Researcher: The target is an Hpt domain-containing protein from Arthrobacter: MIDYAIESLPLYSPGTLKDLERELENPEACNAFVQISIGMWDQRFYRLSRAAEDRDERLLMDVILSIESSSRMLGLLQLAALAGVLKTRLKHQDLDGVVGLLPSLEQCGTRSMRELQAAYPA

The starting nanobody, numbered sequentially along its chain, is: EVQLVESGGGLVQPGGSLTLSCAASGSTSSIKIMAWYRQAPGKKRELVAGITTVGLTDYMDSVKGRFTISRDNAKNSVYLQMNSLRAEDTAVYYCAASLTSNLGEQYWGQGTLVTVSS

Predicted complex (target, then binder):
């Protein structure tokens, strides 16, 4: 179950990447960086799903932290916030709560990457 | 057209280190992204690390802090420094290059085998 406050956050906020574009003065390099990051999403979620299936809490935390940090860097505010919820539940040893949110995290991540891809077309 | 040649694979003990190299030749001035992928037998190929022309990088979560991708634009080469190797790092490692700012169409090397075993 997703916190309704999280759903009110934008999927993508352009500020962070606009700052990077300005600093680099190289839009192709920023686009290339974004594409590398989009390319990581499916395999990150796959690894998260496997860790959940195996009840491997250490690997779950590693992947959740990776999702949270990469999402903040890309301006994916909703995804970052949802990863934060999973992080908190895992810290409180609520593994069933984490597993129950994985479908919501997948949907959020997929939608977030589509927004990002729309802002940075190939 | 771009050709990629990997080198540096081999047998190493757990906790050991290897450096993989990939040299690009041909129309290399258009390369926007260089990356390392790996594939273990019976598993999906996975993106290990990518690097842009200006040195921005990202890594798969399980190799962060252990692997470092680097790039020498003058030599059209990319490297993967692999430290603290584990058995699960055993795979064929492939170098890839993209001539666009996306990963949808890439040139590939033939791969180099890394085996981590005691």
């Amino acid at each position: 179950m997703i916190d309704y406050a999280i759903e009110s956050l934008p999927l993508y906020s352009p500020g962070t990447l606009k700052d990077l574009e300005r600093e680099l003065e190289n839009p192709e390099a920023c686009n290339a960086f974004v594409q590398i990051s989009i390319g990581m999403w499916d395999q990150r979620f796959y690894r998260l799903s496997r860790a959940a299936e195996d009840r491997d809490e250490r690997l779950l935390m590693d992947v959740i932290l990776s999702i949270e940090s990469s999402s903040r860097m890309l301006g994916l505010l909703q995804l970052a916030a949802l990863a934060g919820v999973l992080k908190t539940r895992l810290k409180h040893q609520d593994l069933d709560g984490v597993v129950g949110l994985l479908p919501s995290l997948e949907q959020c991540g997929t939608r977030s990457m589509r927004e990002l891809q729309a802002a940075y077309p190939a | 057209e771009v050709q990629l040649v990997e080198s540096g694979g081999g047998l190493v003990q757990p906790g050991g280190s290897l450096t993989l190299s990939c040299a690009a030749s041909g129309s290399t001035s258009s390369i926007k992204i260089m990356a390392w992928y790996r594939q273990a037998p019976g598993k999906k190929r996975e993106l290990v690390a990518g690097i842009t022309t200006v040195g921005l990088t990202d890594y798969m979560d399980s190799v962060k802090g252990r692997f470092t991708i680097s790039r020498d634009n003058a030599k059209n080469s990319v490297y993967l420094q692999m430290n603290s190797l584990r058995a699960e790092d055993t795979a064929v490692y492939y170098c890839a290059a993209s001539l666009t700012s996306n990963l949808g169409e890439q040139y590939w090397g033939q791969g180099t085998l890394v085996t981590v075993s005691s």

Modeller: Every structure and binding effect discussed here is a computational prediction rather than a measurement.

Researcher: How does D58L compare with the starting nanobody?

Modeller: It probably underperforms it by a wide margin. In the binder's CDR2 loop, D58 forms a hydrogen bond with target S37 and a salt bridge with target R44. Leucine's side chain can make neither, which may explain why the mutant has no reliable placement on the target.

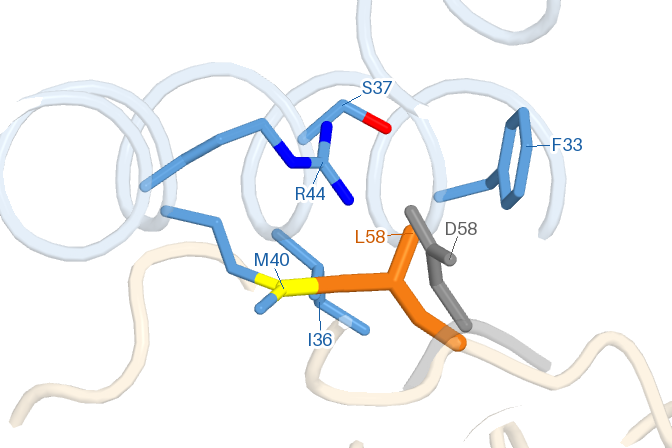
D58L near target S37, M40 and R44, with the old side chain gray, the new one orange and target residues blue. Only one of the repeated predictions is pictured each time, with dashes for its possible hydrogen bonds; the discussion ignores those that don't recur across predictions.

Researcher: If we make T52I, do we lose predicted affinity?

Modeller: Yes, it falls steeply. T52, also in CDR2, rests against target A32 and F33, whereas the isoleucine version has no dependable bound structure. Those nonpolar neighbours should suit isoleucine chemically, so the trouble may be its extra bulk or the missing hydroxyl.

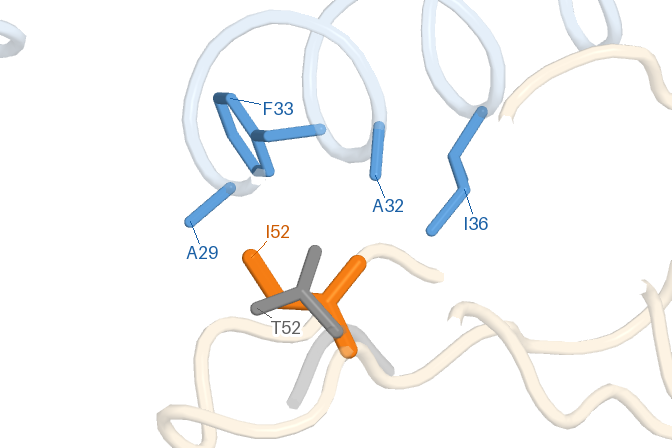
T52I beside target A29, A32, F33 and I36.

Researcher: Should I expect T52N/L56I/T57I to leave binding intact, or change it?

Modeller: Expect a large change for the worse. In the starting CDR2, T52 meets target A32 and F33, L56 meets target L24 and F33, and T57 grazes that same phenylalanine. With all three replaced, the complex becomes uncertain, and this step cannot apportion the blame.

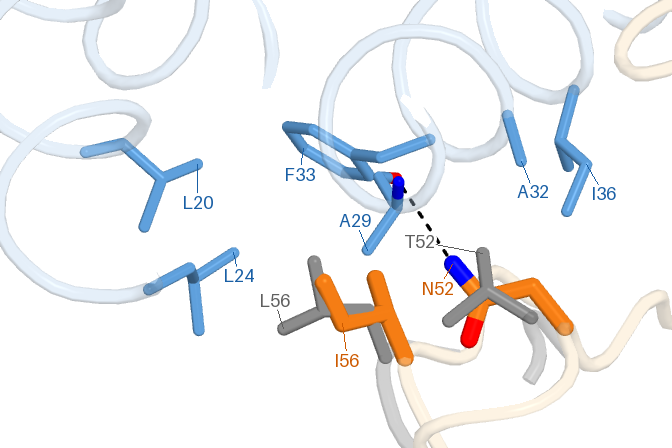
T52N and L56I with target L24, A32 and F33.

Researcher: Evaluate L56I alone against the start.

Modeller: It probably does far worse. Leucine lies against target L24 and F33, but with isoleucine no convincing arrangement emerges. The two are equal in size and similarly hydrophobic, so I infer that shape matters: isoleucine branches closer to the backbone and may fit this patch poorly.

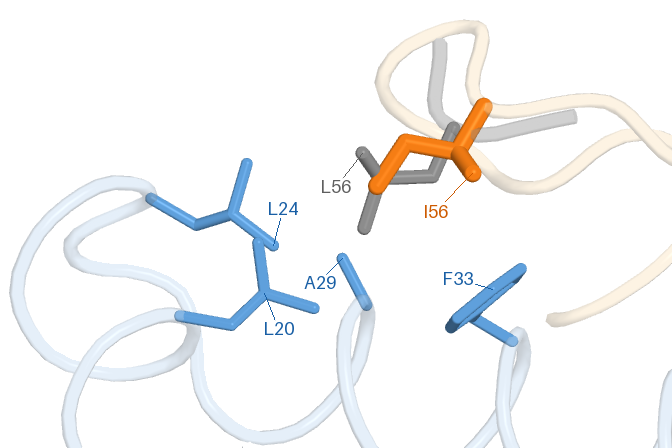
L56I among target L20, L24, A29 and F33.

Researcher: Does D58I cost us affinity in the prediction?

Modeller: Yes, a great deal. Isoleucine cannot reproduce aspartate's bonds to target S37 and R44, and the binder's position is left unresolved. Two hydrophobic replacements now fare alike, suggesting that this site needs polarity, negative charge or both.

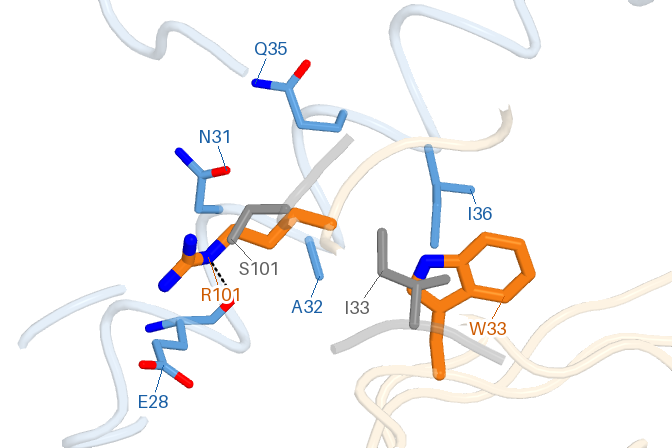
D58I facing target S37, M40 and R44.

Researcher: Would you expect I33W/G50L/S101R to alter binding?

Modeller: Yes, it is predicted to be much weaker. I33 in CDR1 contacts target A32 and I36, G50 in CDR2 just reaches target I36, and S101 in CDR3 meets target N31. Every replacement is larger, and the mutant cannot be placed reliably. Crowding against the target helix is plausible, though no single mutation is isolated.

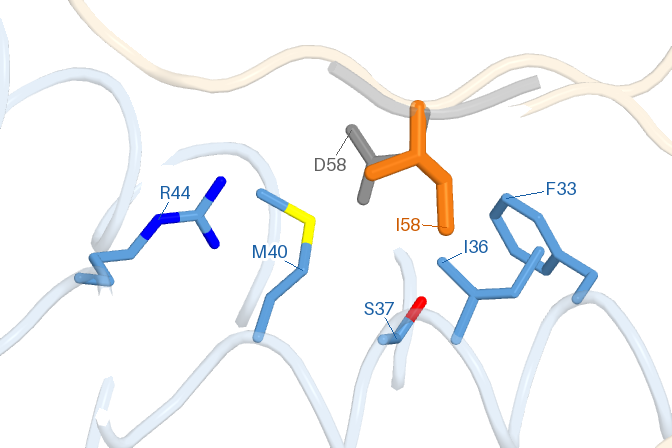
S101R and I33W alongside target N31, A32 and I36.

Researcher: How does T52V measure up to the start?

Modeller: It probably underperforms, though less severely than T52I. Valine is about threonine's size, with a methyl replacing the hydroxyl, yet the fit against target A32 and F33 becomes uncertain. Bulk alone therefore seems an incomplete explanation. The hydroxyl may matter, although it shows no hydrogen bond to the target.

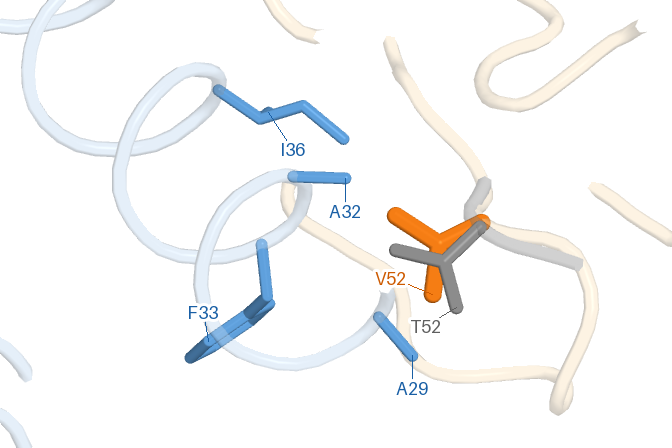
T52V next to target A32 and F33.

Researcher: If we make T57A, does predicted affinity drop?

Modeller: No, it rises sharply, and this becomes the working design. Binder residue 57 only brushes target F33 before and after, so the contacts do not explain the gain. Removing a branched side chain might let CDR2 settle more comfortably, but that is conjecture.

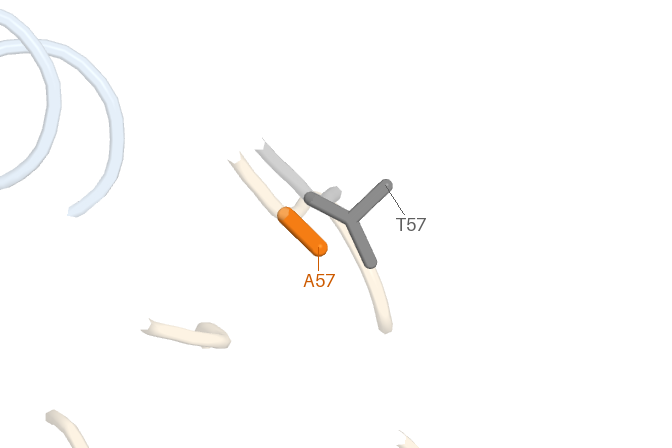
T57A, with no target residue close enough to be drawn.

Researcher: Should I expect adding V54A/L99V/S101L to change binding?

Modeller: Yes, for the better in the prediction, and all three join the working design. In CDR3, L101 keeps serine's contact with target N31 and adds target A32 and A122, while residue 99 has no persistent contact either way. In CDR2, A54 only skims target L24 and A29, where valine sat against A29.

Elsewhere, binder L56, D58 and M60 gain contacts with target L24, M40 and Q43, respectively. Binder K64 is no longer close to the like-charged target R44, and binder N102 loses target Q35 and A122. Leucine's wider reach could contribute, but this step cannot separate the mutations.

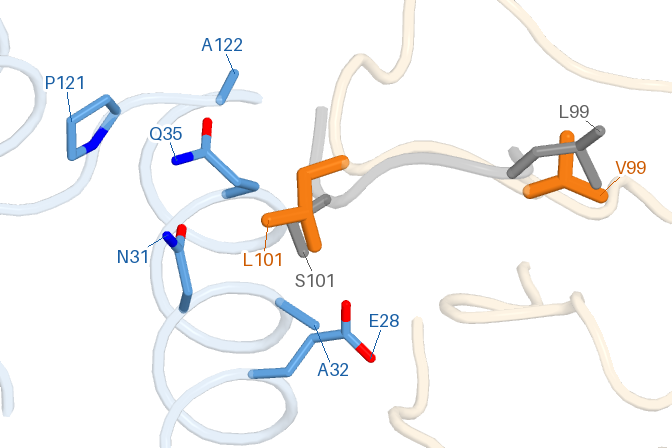
S101L and L99V, shown with target N31, A32 and A122.

Researcher: Evaluate A54V against the working design.

Modeller: It probably outperforms it, so we keep it. Restoring valine turns a glancing touch into firm contact with target A29, and framework D61 gains a salt bridge to target R44. Valine's extra methyl groups plausibly fill space that alanine leaves open. The previous gain thus seems to come despite V54A.

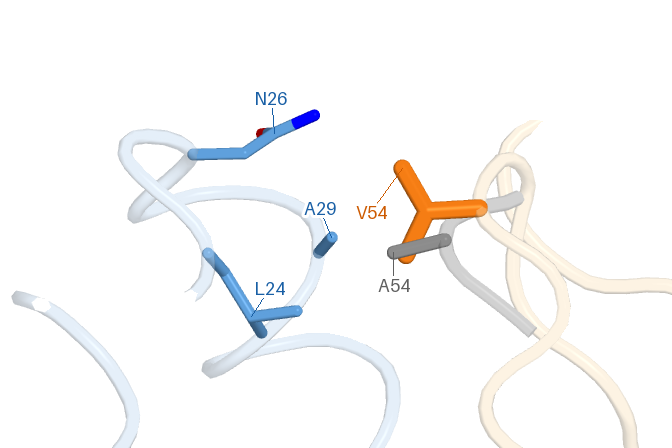
A54V near target L24, N26 and A29.

Researcher: With L56Y/V99L/L101V, do we lose computed affinity?

Modeller: Yes, heavily. Y56 keeps leucine's current partners, target L20 and F33, and adds target L24. V101 retains target N31, A32 and A122 and adds Q35, while residue 99 still has no stable partner. Binder N102 regains target A122, and binder D58 loses target M40. These contacts do not readily explain so large a fall, and touching more residues need not mean fitting better.

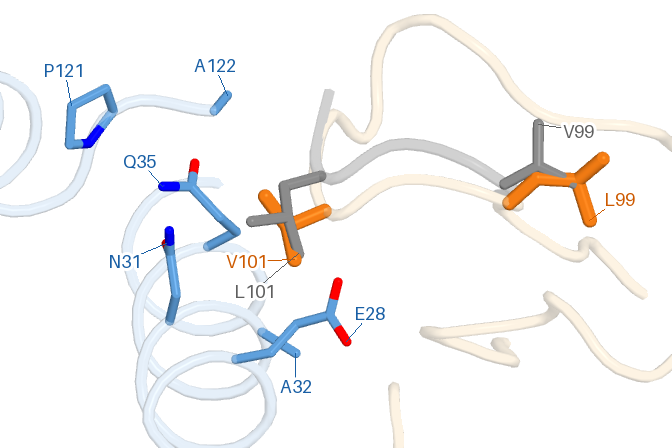
L101V and V99L, shown with target N31, A32, Q35 and A122.

Researcher: Is T52M expected to preserve binding or shift it?

Modeller: The predicted shift is strongly for the worse. Threonine's seat against target A32 and F33 gives way to an ill-defined complex. Methionine is flexible but longer, and it has no hydroxyl, consistent with a site that prefers a compact, partly polar side chain.

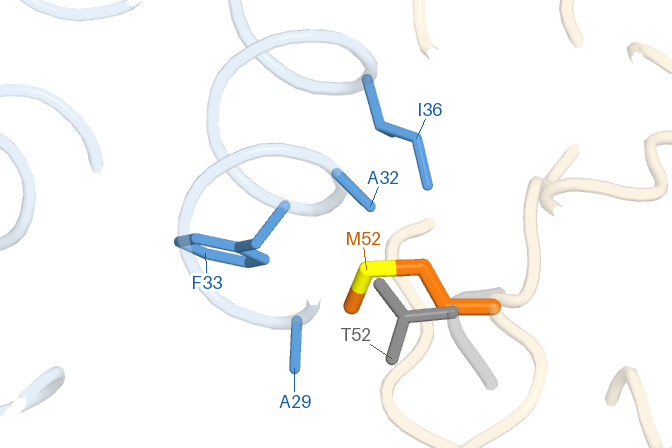
T52M beside target A29, A32 and F33.

Researcher: How does I51E/T52Y/A57V compare with the working design?

Modeller: It probably falls far short, with no trustworthy bound arrangement. Binder I51, which lightly touches target I36, acquires a charge. T52 becomes a large ring where it meets target A32 and F33, and residue 57, at the edge of F33, is branched again. Any of these could disturb CDR2.

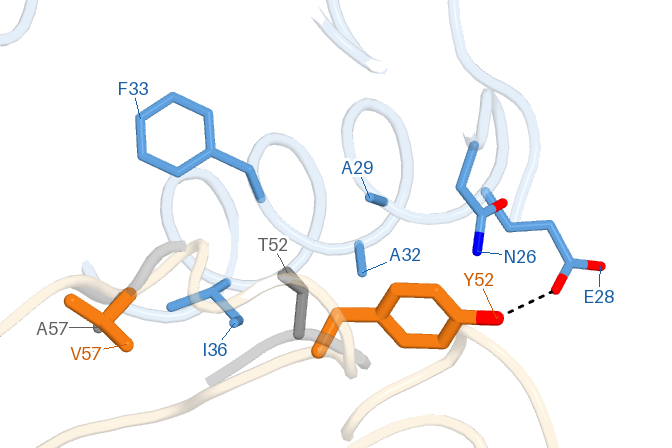
T52Y and A57V with target A32, F33 and I36.

Researcher: If we make G104K, is modelled affinity lost?

Modeller: No, it stays about the same, and the working design keeps glycine. Neither residue at this CDR3 position holds a lasting contact with the target, which may explain the tolerance. Binder D61 gains contact with target V63 and loses its salt bridge to target R44.

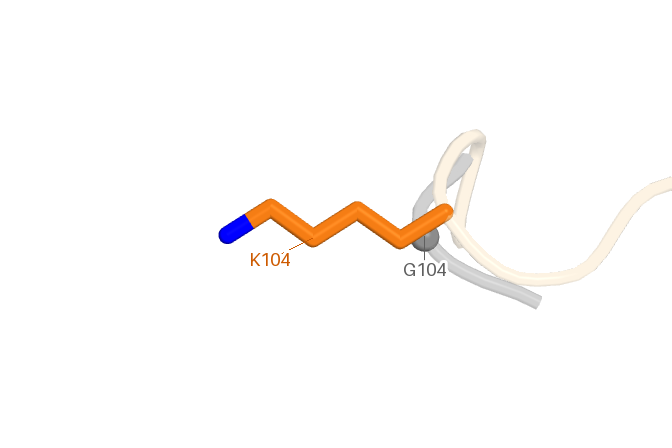
G104K, with no target residue near enough to appear.

Researcher: Should I expect L56F/Y59W/L103S to leave binding as it is?

Modeller: No, expect it to weaken greatly. Beforehand, binder L56 nestles against target L20 and F33, Y59 makes a backbone hydrogen bond with target R44, and L103 in CDR3 skims target Q35, I36 and G39. Afterwards, the binder's placement is unclear. An aromatic ring at 56 may fit poorly, but both phenylalanine and tyrosine come with other mutations, so that remains unproven.

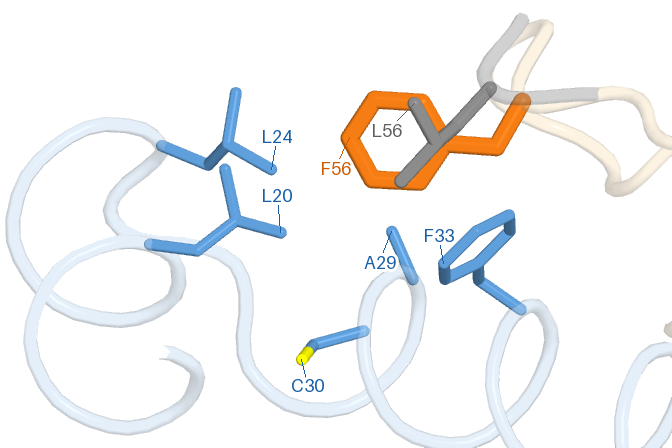
L56F among target L20, L24 and F33.

Researcher: Assess L101T relative to the working design.

Modeller: It probably underperforms. Threonine keeps leucine's contacts with target N31 and A32 but no longer reaches A122 at the end of the target chain. Binder D58 also loses target M40. A shorter, more polar side chain presumably covers this surface less well.

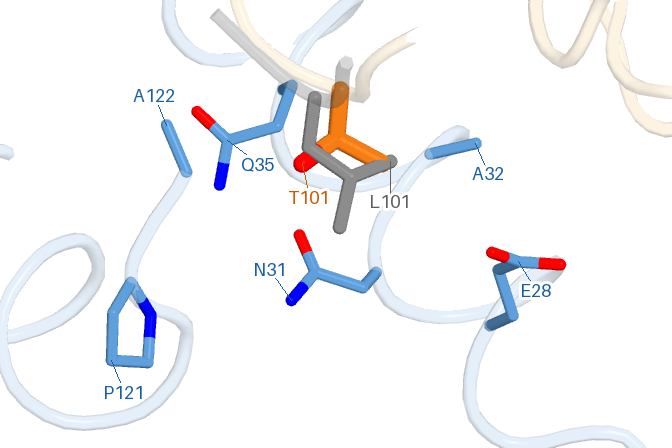
L101T near target N31, A32 and A122.

Researcher: Does L101A lower the predicted affinity?

Modeller: Yes, it falls. Alanine keeps target A122 but gives up N31 and A32. Binder D58 again loses target M40, and binder K64 comes close to the similarly positive target R44. Together with the threonine result, this suggests that leucine's nonpolar bulk helps it span the target's helix and chain end.

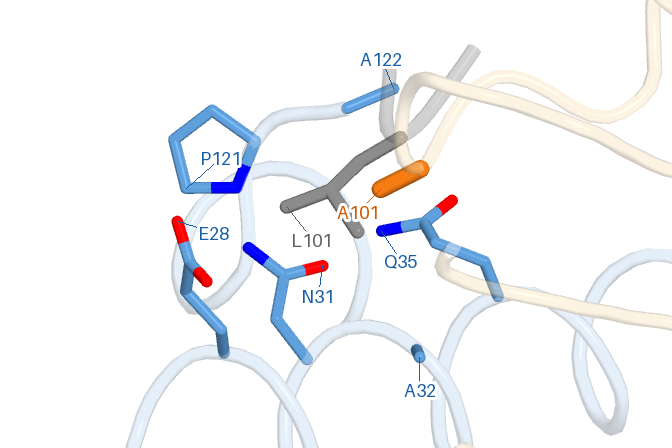
L101A with target N31, A32 and A122.

Researcher: Would T52A/Y59I/L103I leave predicted binding intact, or change it?

Modeller: Change it, for the worse. A52 meets target A29 in place of A32 and F33. I59 preserves the backbone hydrogen bond with target R44, and I103 still grazes target Q35 and G39 but no longer I36. Binder S62 gains a hydrogen bond to target R47. Losing threonine's contacts may be the cost, though the mutations are not separated.

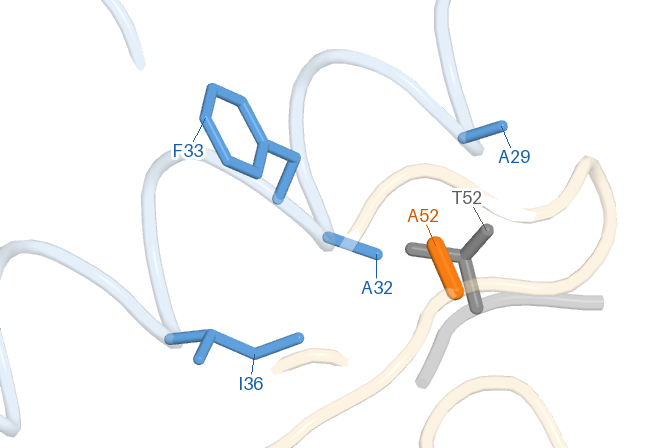
T52A beside target A29, A32 and F33.

Researcher: Which design ranks highest overall?

Modeller: The working design carrying T57A/L99V/S101L, with valine restored at 54, is predicted to bind far better than the start, and its modelled interface is confident. Its sequence is: EVQLVESGGGLVQPGGSLTLSCAASGSTSSIKIMAWYRQAPGKKRELVAGITTVGLADYMDSVKGRFTISRDNAKNSVYLQMNSLRAEDTAVYYCAASVTLNLGEQYWGQGTLVTVSS

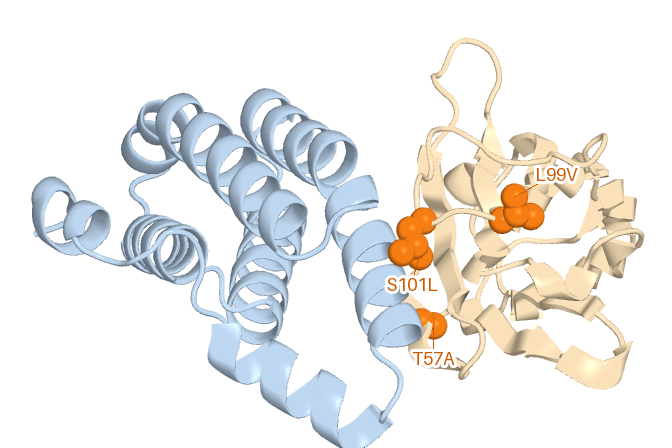
The whole final complex, with the target pale blue, the binder pale orange and the side chains of T57A/L99V/S101L as orange spheres.

Researcher: What does this target want from a binder?

Modeller: The predictions favor closely fitted side chains over its nonpolar helical surface: binder I33 on target A32 and I36, T52 on target A32 and F33, V54 on target A29, and L56 on target L20 and F33. At binder position 101, they prefer leucine, spanning target N31, A32 and A122, to threonine or alanine. At 57 they strongly prefer alanine to threonine, despite minimal contact, while the contribution of V99 is unresolved.

Around that surface, the favored design supplies polar partners. Binder D58 hydrogen-bonds to target S37 and lies against M40, K32 pairs with target E28, and D61 pairs with target R44 and R47. Binder L47 and Y59 make backbone hydrogen bonds with target Q43 and R44, respectively. Of these, only D58 is varied alone.

The predictions argue against hydrophobic replacements for D58, isoleucine at 56, and larger or wholly nonpolar side chains at 52. Aromatic rings at 56 and added bulk at 33 and 50 also look unfavorable, though that evidence comes only from combined mutations.